Q: The target is a DUF3859 domain-containing protein from Roseobacteraceae: MRLCCFILMSALVATHAQAQQSPVEMLDFGVICDVETNGQIDAPETASGVLNLIDQNREIDVTTTEVPAHLGLSFGLRTRMQPDTSMRGLRMVVTHPPMGPNNITRQSWAAPMAAGQTGVNLYTFDNKHELVKGIWRFQLMFSDAVLLEKVFEVLPKGTVPAVQHTCLGQSLTS
The starting design is a 63-residue minibinder: MIEDFSEEDKKIIEELLKKAEEQIKDKGYELIAIGREKETNKYNFWFAPPNSISIFVVTFVAQ

Here is the predicted structure of the unmutated complex.
């Protein structure tokens, strides 16, 4: 819990107590069925070593914290920086159960946002070894400070009806 | 961070940042964001303490 202190004012302004206010807000979260990418940058703290660039205005297809372990599926956060606010050094940090031969449990990438800008930060299951079931935690961070957090559960393939219907075209017949 | 603002705002922000840092007495707090709310005439300074999940905001309001 964060507290905003009353600040004694200089000649320019009067001070007042105010509720804590994050410089970044979470707009939405969930699954994106298939995302178009338009380039890559190096991301050495990820399993693949790269970050695929996507449209930062892409909307979430299924609002959910339950994610089926399906190749090609993406999930994560949609956020917005407060208007007229400058902030640098933002990172998305994802922790998850042990993945791959090195049993990594943490990945991260730079997540910059300009004032008033929307940001979309997703993890995409690109390879079978990434389909690790369990708790995945997304944290938008500056240094050691956690600005936003969202927890997802990755579940067996085929076990999340909303995603199966929306993304995979599954019918309710038989 | 401050470089993203107009030169007029930069001068004001530099002065107010010094006062904000005086209000944050714990050394090691790091400035993480600066905001300028023109409609409400506010300047906001967000700070993060080391190894903590707490964020502190210092706000100045012009009249």
């Amino acid at each position: 819990m964060r507290l905003c202190c009353f600040i004694l004012m200089s000649a320019l302004v009067a001070t007042h107590a105010q509720a804590q206010q994050s410089p970044v807000e979470m707009l939405d979260f969930g699954v994106i069925c298939d995302v178009e990418t338009n380039g890559q940058i190096d991301a050495p703290e990820t399993a693949s070593g790269v970050l695929n660039l996507i449209d930062q205005n892409r909307e979430i297809d299924v609002t959910t914290t339950e994610v089926p372990a399906h190749l090609g599926l993406s999930f994560g956060l949609r956020t917005r920086m407060q208007p007229d606010t400058s902030m640098r050094g933002l990172r998305m940090v994802v922790t998850h159960p042990p993945m791959g031969p090195n049993n990594i449990t943490r990945q991260s990438w730079a997540a910059p946002m300009a004032a008033g800008q929307t940001g979309v930060n997703l993890y995409t299951f690109d390879n079978k070894h990434e389909l690790v079931k369990g708790i995945w935690r997304f944290q938008l961070m500056f240094s050691d400070a956690v600005l936003l957090e969202k927890v997802f559960e990755v579940l067996p393939k085929g076990t999340v009806p909303a995603v199966q219907h929306t993304c995979l075209g599954q019918s309710l017949t038989s | 961070m401050i470089e993203d603002f107009s030169e007029e705002d930069k001068k004001i922000i530099e002065e107010l940042l010094k006062k904000a840092e005086e209000q944050i007495k714990d050394k090691g707090y790091e400035l993480i964001a600066i905001g300028r709310e023109k409609e409400t005439n506010k300047y906001n300074f967000w700070f993060a303490p080391p190894n903590s999940i707490s964020i502190f905001v210092v706000t100045f309001v012009a009249q």
Where do they meet?

A: The structures and binding effects described here are computed, not measured, and may be mistaken. The binder's first strand runs alongside the target's D84–R88 stretch, with backbone hydrogen bonds from binder I34 to target S86 and from binder R36 to target D84. Binder I32 lies against target M87 and F142, and binder W46 against target P23 and T85. The binder's N-terminal loop covers target S86, while its E3 and D4 form salt bridges with target R88.

Q: What does T59→N do in the binder's third strand?

A: The modelled interface is about as good as before. Threonine only grazes target T15, and asparagine finds no lasting partner as the binder repositions. The starting design remains the incumbent, the best design to this point.

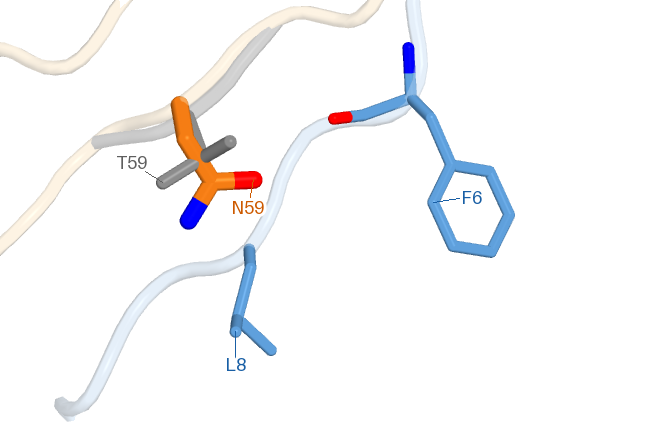
T59→N near target F6 and L8, with the old binder overlaid on the new pose, the old side chain gray, the new one orange and target residues blue. Dashes in these pictures mark polar contacts in a single prediction; only those that persist from model to model count as bonds in the text.

Q: And E30→D, in the first strand?

A: No real change in affinity is expected, so the incumbent stays. Glutamate rests against target F142, and aspartate keeps the charge on a shorter side chain. The mutant's placement is uncertain, however, so its contacts cannot be read.

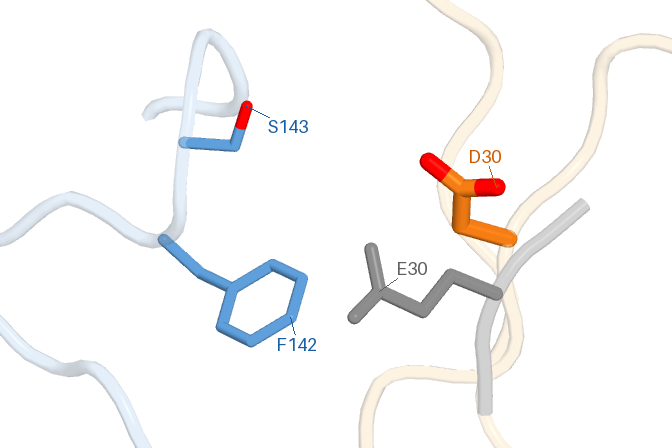
E30→D beside target F142 and S143.

Q: What about Q23→E, in the binder's helix?

A: Predicted binding is essentially unchanged. Glutamine has no regular contact with the target, whereas glutamate hydrogen-bonds to target H16. That bond brings no evident gain, and the mutation is not kept.

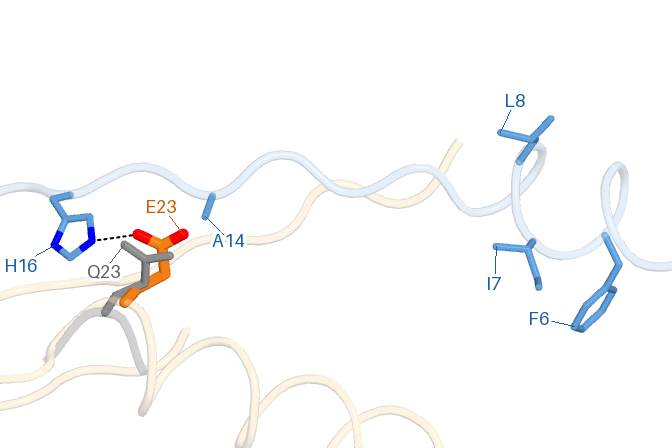
Q23→E with target F6, I7, L8, A14 and H16.

Q: How does A48→Y fare in the second strand?

A: The modelled interface improves, and this mutant becomes the incumbent. Alanine just brushes target A145, but tyrosine spreads across target F142, S143 and A145, probably covering surface that a methyl group cannot reach. Elsewhere, binder I32 gains a backbone hydrogen bond with target R88, which binder M1 now touches too. Binder D4 loses its salt bridge to that arginine, and binder A33 its contact with target P23.

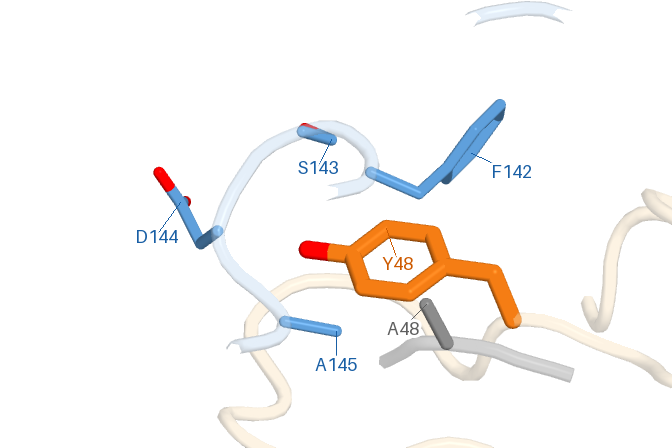
A48→Y against target F142, S143, D144 and A145.

Q: What happens with E30→R?

A: It is predicted to weaken binding greatly and is discarded. Glutamate lies against target F142, while the arginine mutant cannot be placed reliably. Since aspartate was tolerated, charge reversal is a plausible cause, with target R88 and D144 both in this part of the site and the former liable to repel another arginine.

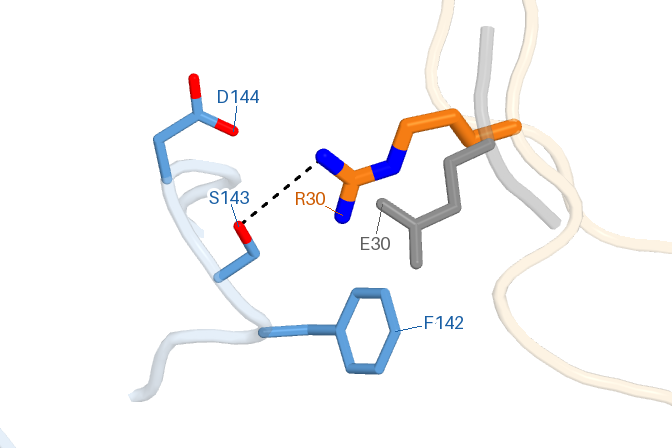
E30→R near target F142, S143 and D144.

Q: And I34→N, further along that strand?

A: The modelled interface deteriorates sharply, so the incumbent stands. Isoleucine pairs with target S86 through its backbone, and with asparagine no dependable pose emerges. Asparagine has the same backbone groups but is polar and less suited to strands, so it may undermine the structure that presents them.

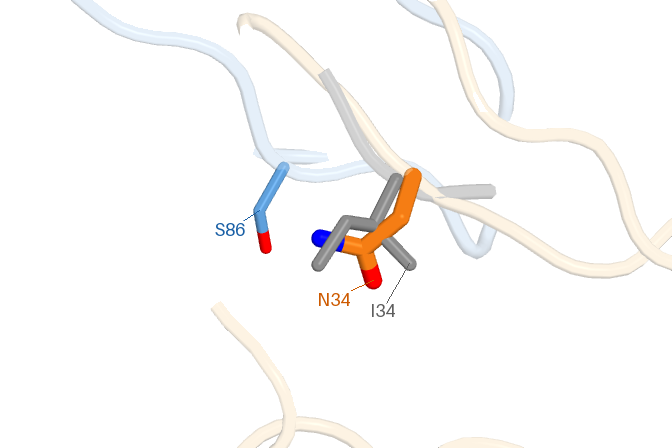
I34→N opposite target S86.

Q: What does S54→N do in the third strand?

A: A large reduction in affinity is expected, and serine stays. It makes only glancing contact with target A145, and the mutant's position is unresolved. The larger amide may not fit, but the contacts do not explain so big a loss.

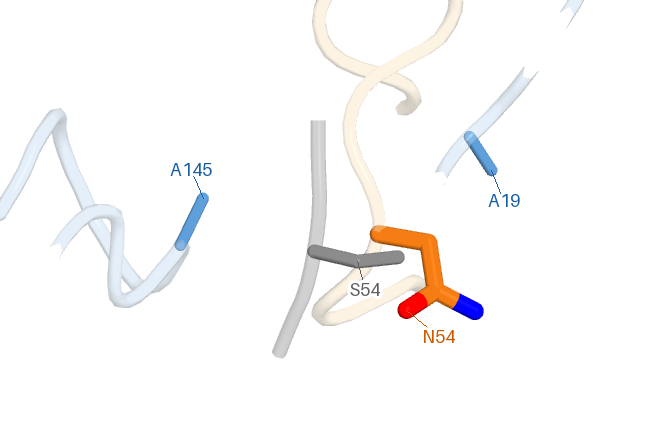
S54→N with target A19 and A145.

Q: What about Y48→I?

A: This is predicted to weaken binding, so tyrosine is retained. Isoleucine reaches target A145 but not F142 or S143. The backbone bond from binder I32 to target R88 disappears, while the contacts of binder D4 with target R88 and binder A33 with target P23 return. That resembles the alanine arrangement, suggesting that this position needs the ring's reach as well as a nonpolar surface.

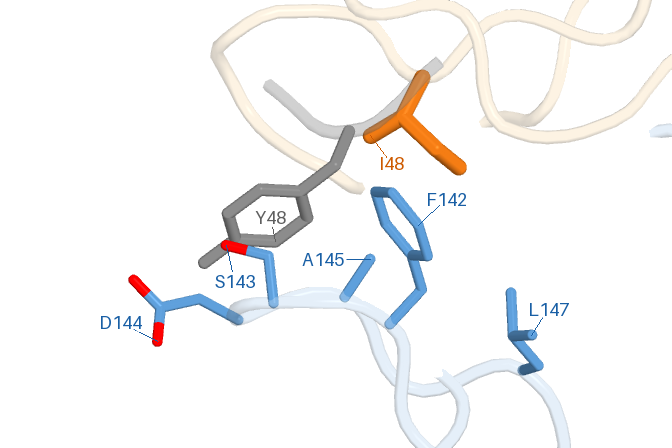
Y48→I with target F142, S143, D144, A145 and L147.

Q: How does A33→I fare in the first strand?

A: The modelled interface deteriorates badly, and the mutant is dropped. Alanine sits against target M87, between two binder residues that form backbone bonds with the target. No trustworthy pose is found with isoleucine, whose branched bulk may hold the strands apart.

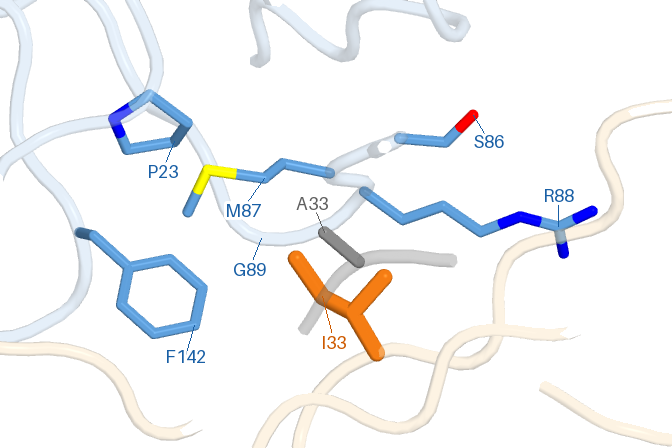
A33→I among target P23, S86, M87, R88, G89 and F142.

Q: And R36→N?

A: It is expected to reduce affinity and is not kept. Arginine shares a backbone hydrogen bond with target D84, whereas the mutant's docking is uncertain. Losing a long, positive side chain beside that acidic residue could be responsible.

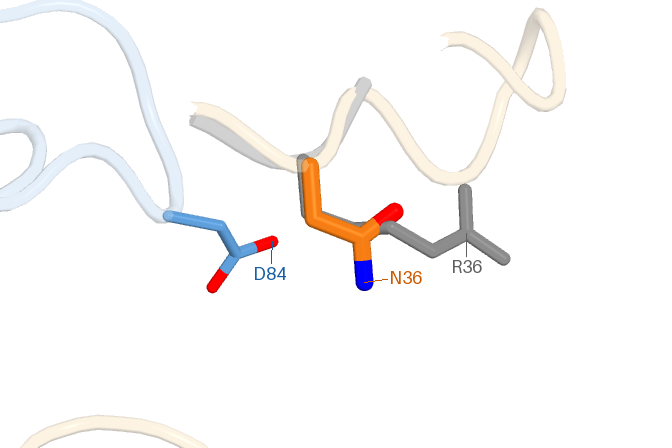
R36→N near target D84, with the mutant overlaid on the earlier design's pose.

Q: What happens with I34→T?

A: Binding is predicted to weaken, though less than with asparagine, and isoleucine stays. The backbone bond to target S86 survives, the binder moves, and binder W46 gains contact with target Q21. Threonine shares isoleucine's strand-friendly branching but is smaller and more polar, so the two mutants suggest that both branching and hydrophobic bulk matter here.

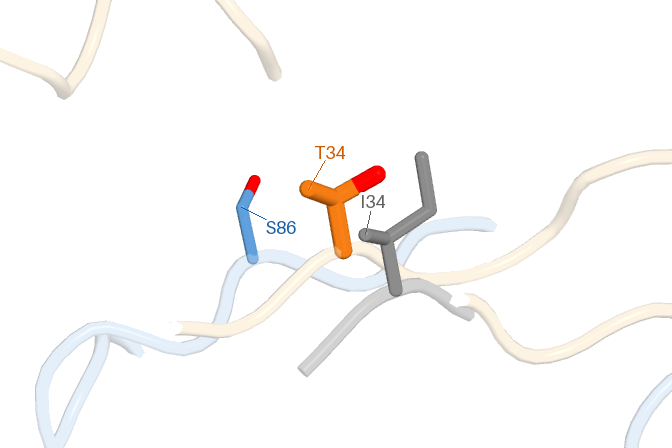
I34→T opposite target S86.

Q: What about E30→V?

A: The modelled interface deteriorates, leaving the incumbent in place. Valine only skims target F142, where glutamate makes fuller contact. Binder I32 loses its backbone bond to target R88, although binder A33 regains target P23. With aspartate tolerated, valine unfavorable and arginine much more so, the likely preference is for negative charge.

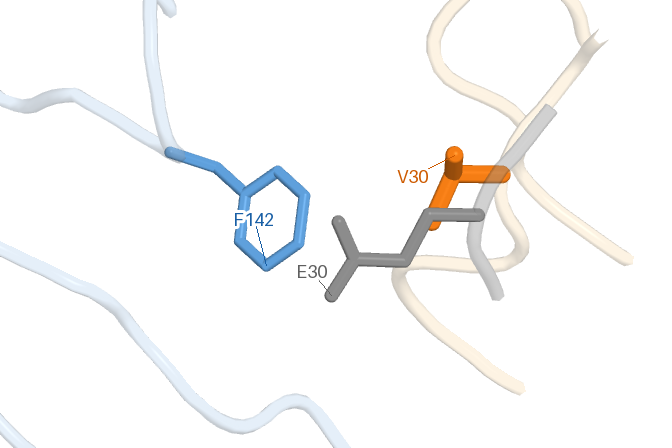
E30→V beside target F142.

Q: What does M1→L do at the binder's N-terminus?

A: It is predicted to strengthen binding greatly, giving a new incumbent. Leucine keeps methionine's backbone hydrogen bond to target S86 and its contacts with target S86 and R88, and adds target M87. The binder also settles differently, bringing its K38 against target D84. A branched, less flexible side chain may fit this stretch more snugly, though the repositioning could account for part of the gain.

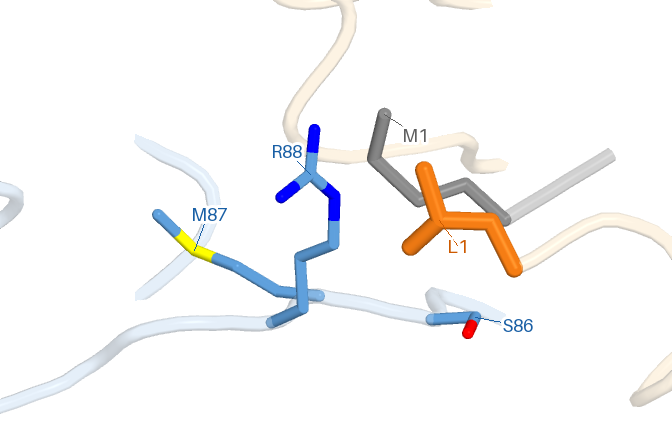
M1→L against target S86, M87 and R88.

Q: And P49→D, in the second strand?

A: This is expected to enhance affinity, and it joins Y48 and L1 in the incumbent. Neither proline nor aspartate maintains contact with the target, so the effect appears indirect. In the adjusted pose, binder I53 meets target D144 and A145, and binder I55 also reaches A145. Removing proline's backbone constraint may let the neighboring third strand move closer.

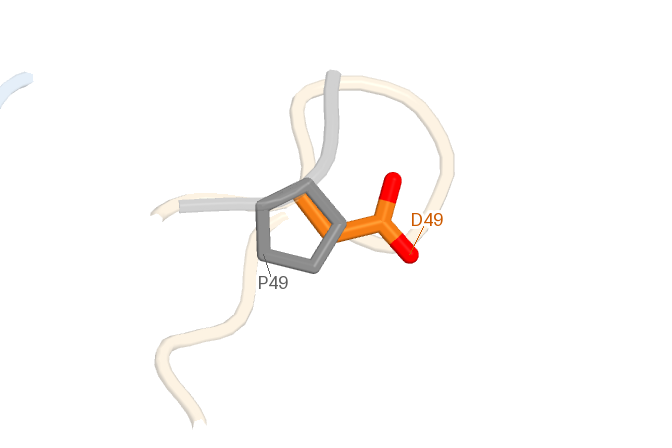
P49→D, with the old binder overlaid on the new pose and no target residue near enough to draw.

Q: How does F5→Q fare in the N-terminal loop?

A: The modelled interface deteriorates, so phenylalanine stays. Its ring lies across target D84 and S86, while glutamine merely brushes S86 and the binder shifts. A flexible amide seems a poor substitute for a broad, flat surface, even over these polar residues.

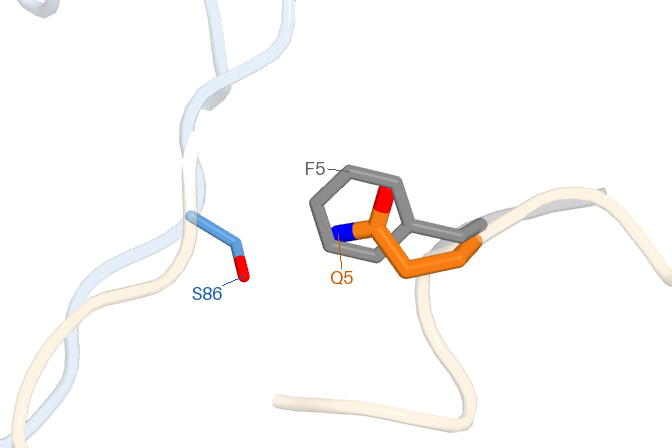
F5→Q near target S86, with the old binder overlaid on the new pose.

Q: What about V58→I, in the third strand?

A: Expected affinity holds about level, and the incumbent is unchanged. Both side chains only graze target A14 and T15, so the extra carbon appears to find nothing to fill.

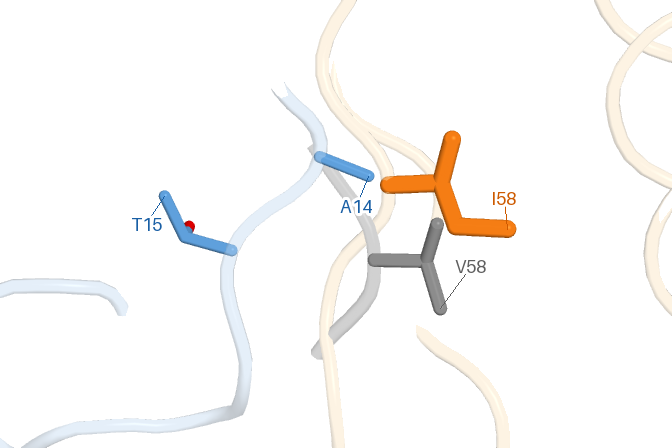
V58→I beside target A14 and T15.

Q: What happens with G35→M, in the first strand?

A: The modelled interface comes out much the same, and glycine is kept. It has only faint contact with target D84 and T85, whereas methionine nestles against target P23, Q82 and T85, and binder R36 leans onto target D84. However, binder E30 loses contact with target R88 and F142, and binder W46 loses its hydrogen bond to the backbone of target Q21. The gains and losses may cancel.

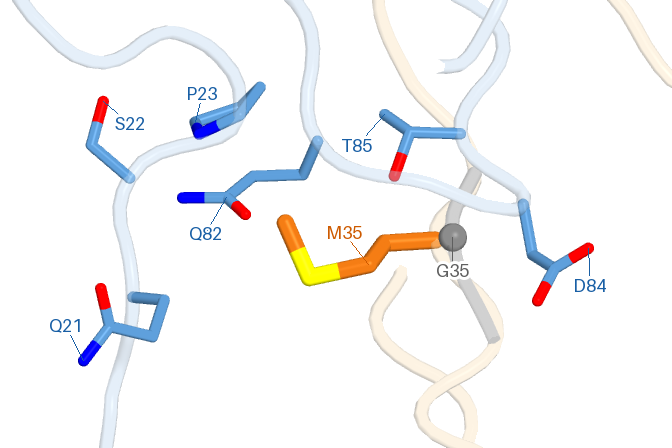
G35→M among target Q21, S22, P23, Q82, D84 and T85.

Q: And R36→K?

A: Predicted binding hardly changes, so arginine stays. The backbone bond to target D84 persists despite some movement of the binder. Lysine is long and positive like arginine, which may be why it is tolerated where asparagine is not.

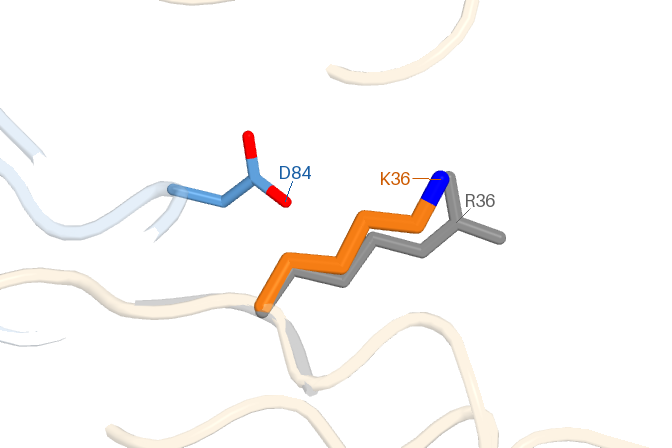
R36→K near target D84, with the old binder overlaid on the new pose.

Q: What does F60→Y do in the third strand?

A: No appreciable change in affinity is expected, and the mutation is not adopted. Phenylalanine rests on target L12 and A14, while tyrosine has no persistent contact. Those hydrophobic contacts therefore seem to contribute little.

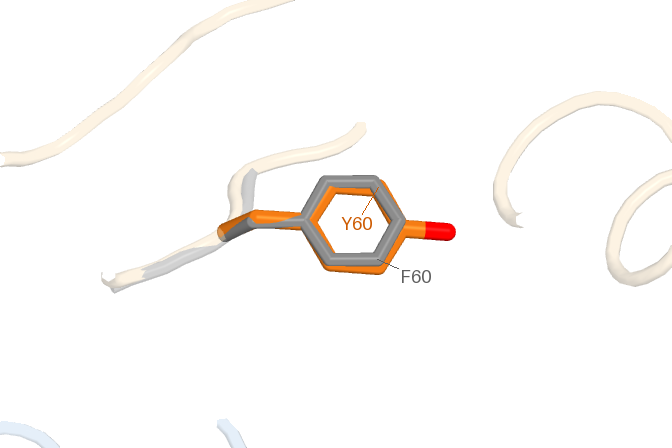
F60→Y, with the old binder overlaid on the new pose and no target residue near enough to draw.

Q: Which design is best overall?

A: The one carrying M1→L + A48→Y + P49→D, which has a confidently modelled interface and is predicted to bind much more strongly than the start: LIEDFSEEDKKIIEELLKKAEEQIKDKGYELIAIGREKETNKYNFWFYDPNSISIFVVTFVAQ

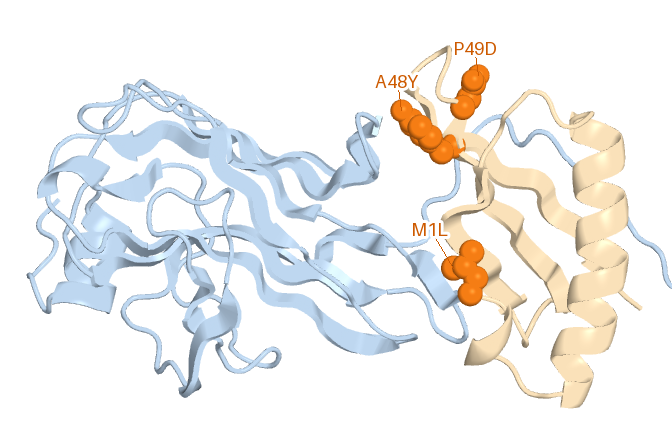
The final complex, with the target pale blue, the binder pale orange and the side chains that differ from the start as orange spheres.

Q: What does this target want from a binder?

A: The predictions favor a strand paired with the target's own, with binder I32, I34 and R36 making backbone bonds to target R88, S86 and D84. Along it, they prefer an acid at binder position 30, where glutamate forms a salt bridge with target R88 in the final model. They also prefer a small residue at 33, a branched hydrophobic one at 34, and a long, positive one at 36.

Around that strand, the models favor leucine at binder position 1 over target S86–R88, phenylalanine at 5 over target D84 and S86, and tyrosine at 48 against target F142, S143 and A145. Aspartate does better than proline at 49, apparently by letting binder I53 and I55 approach the same patch. Binder W46 covers target Q21–P23, though no mutant tests its importance.

The changes to avoid, by these predictions, are arginine or valine at 30, isoleucine at 33 or 48, polar replacements at 5 or 34, and asparagine at 36 or 54. The substitutions at 23, 35 and 58–60 make little computed difference, so gaining or losing a contact does not by itself make a design better or worse.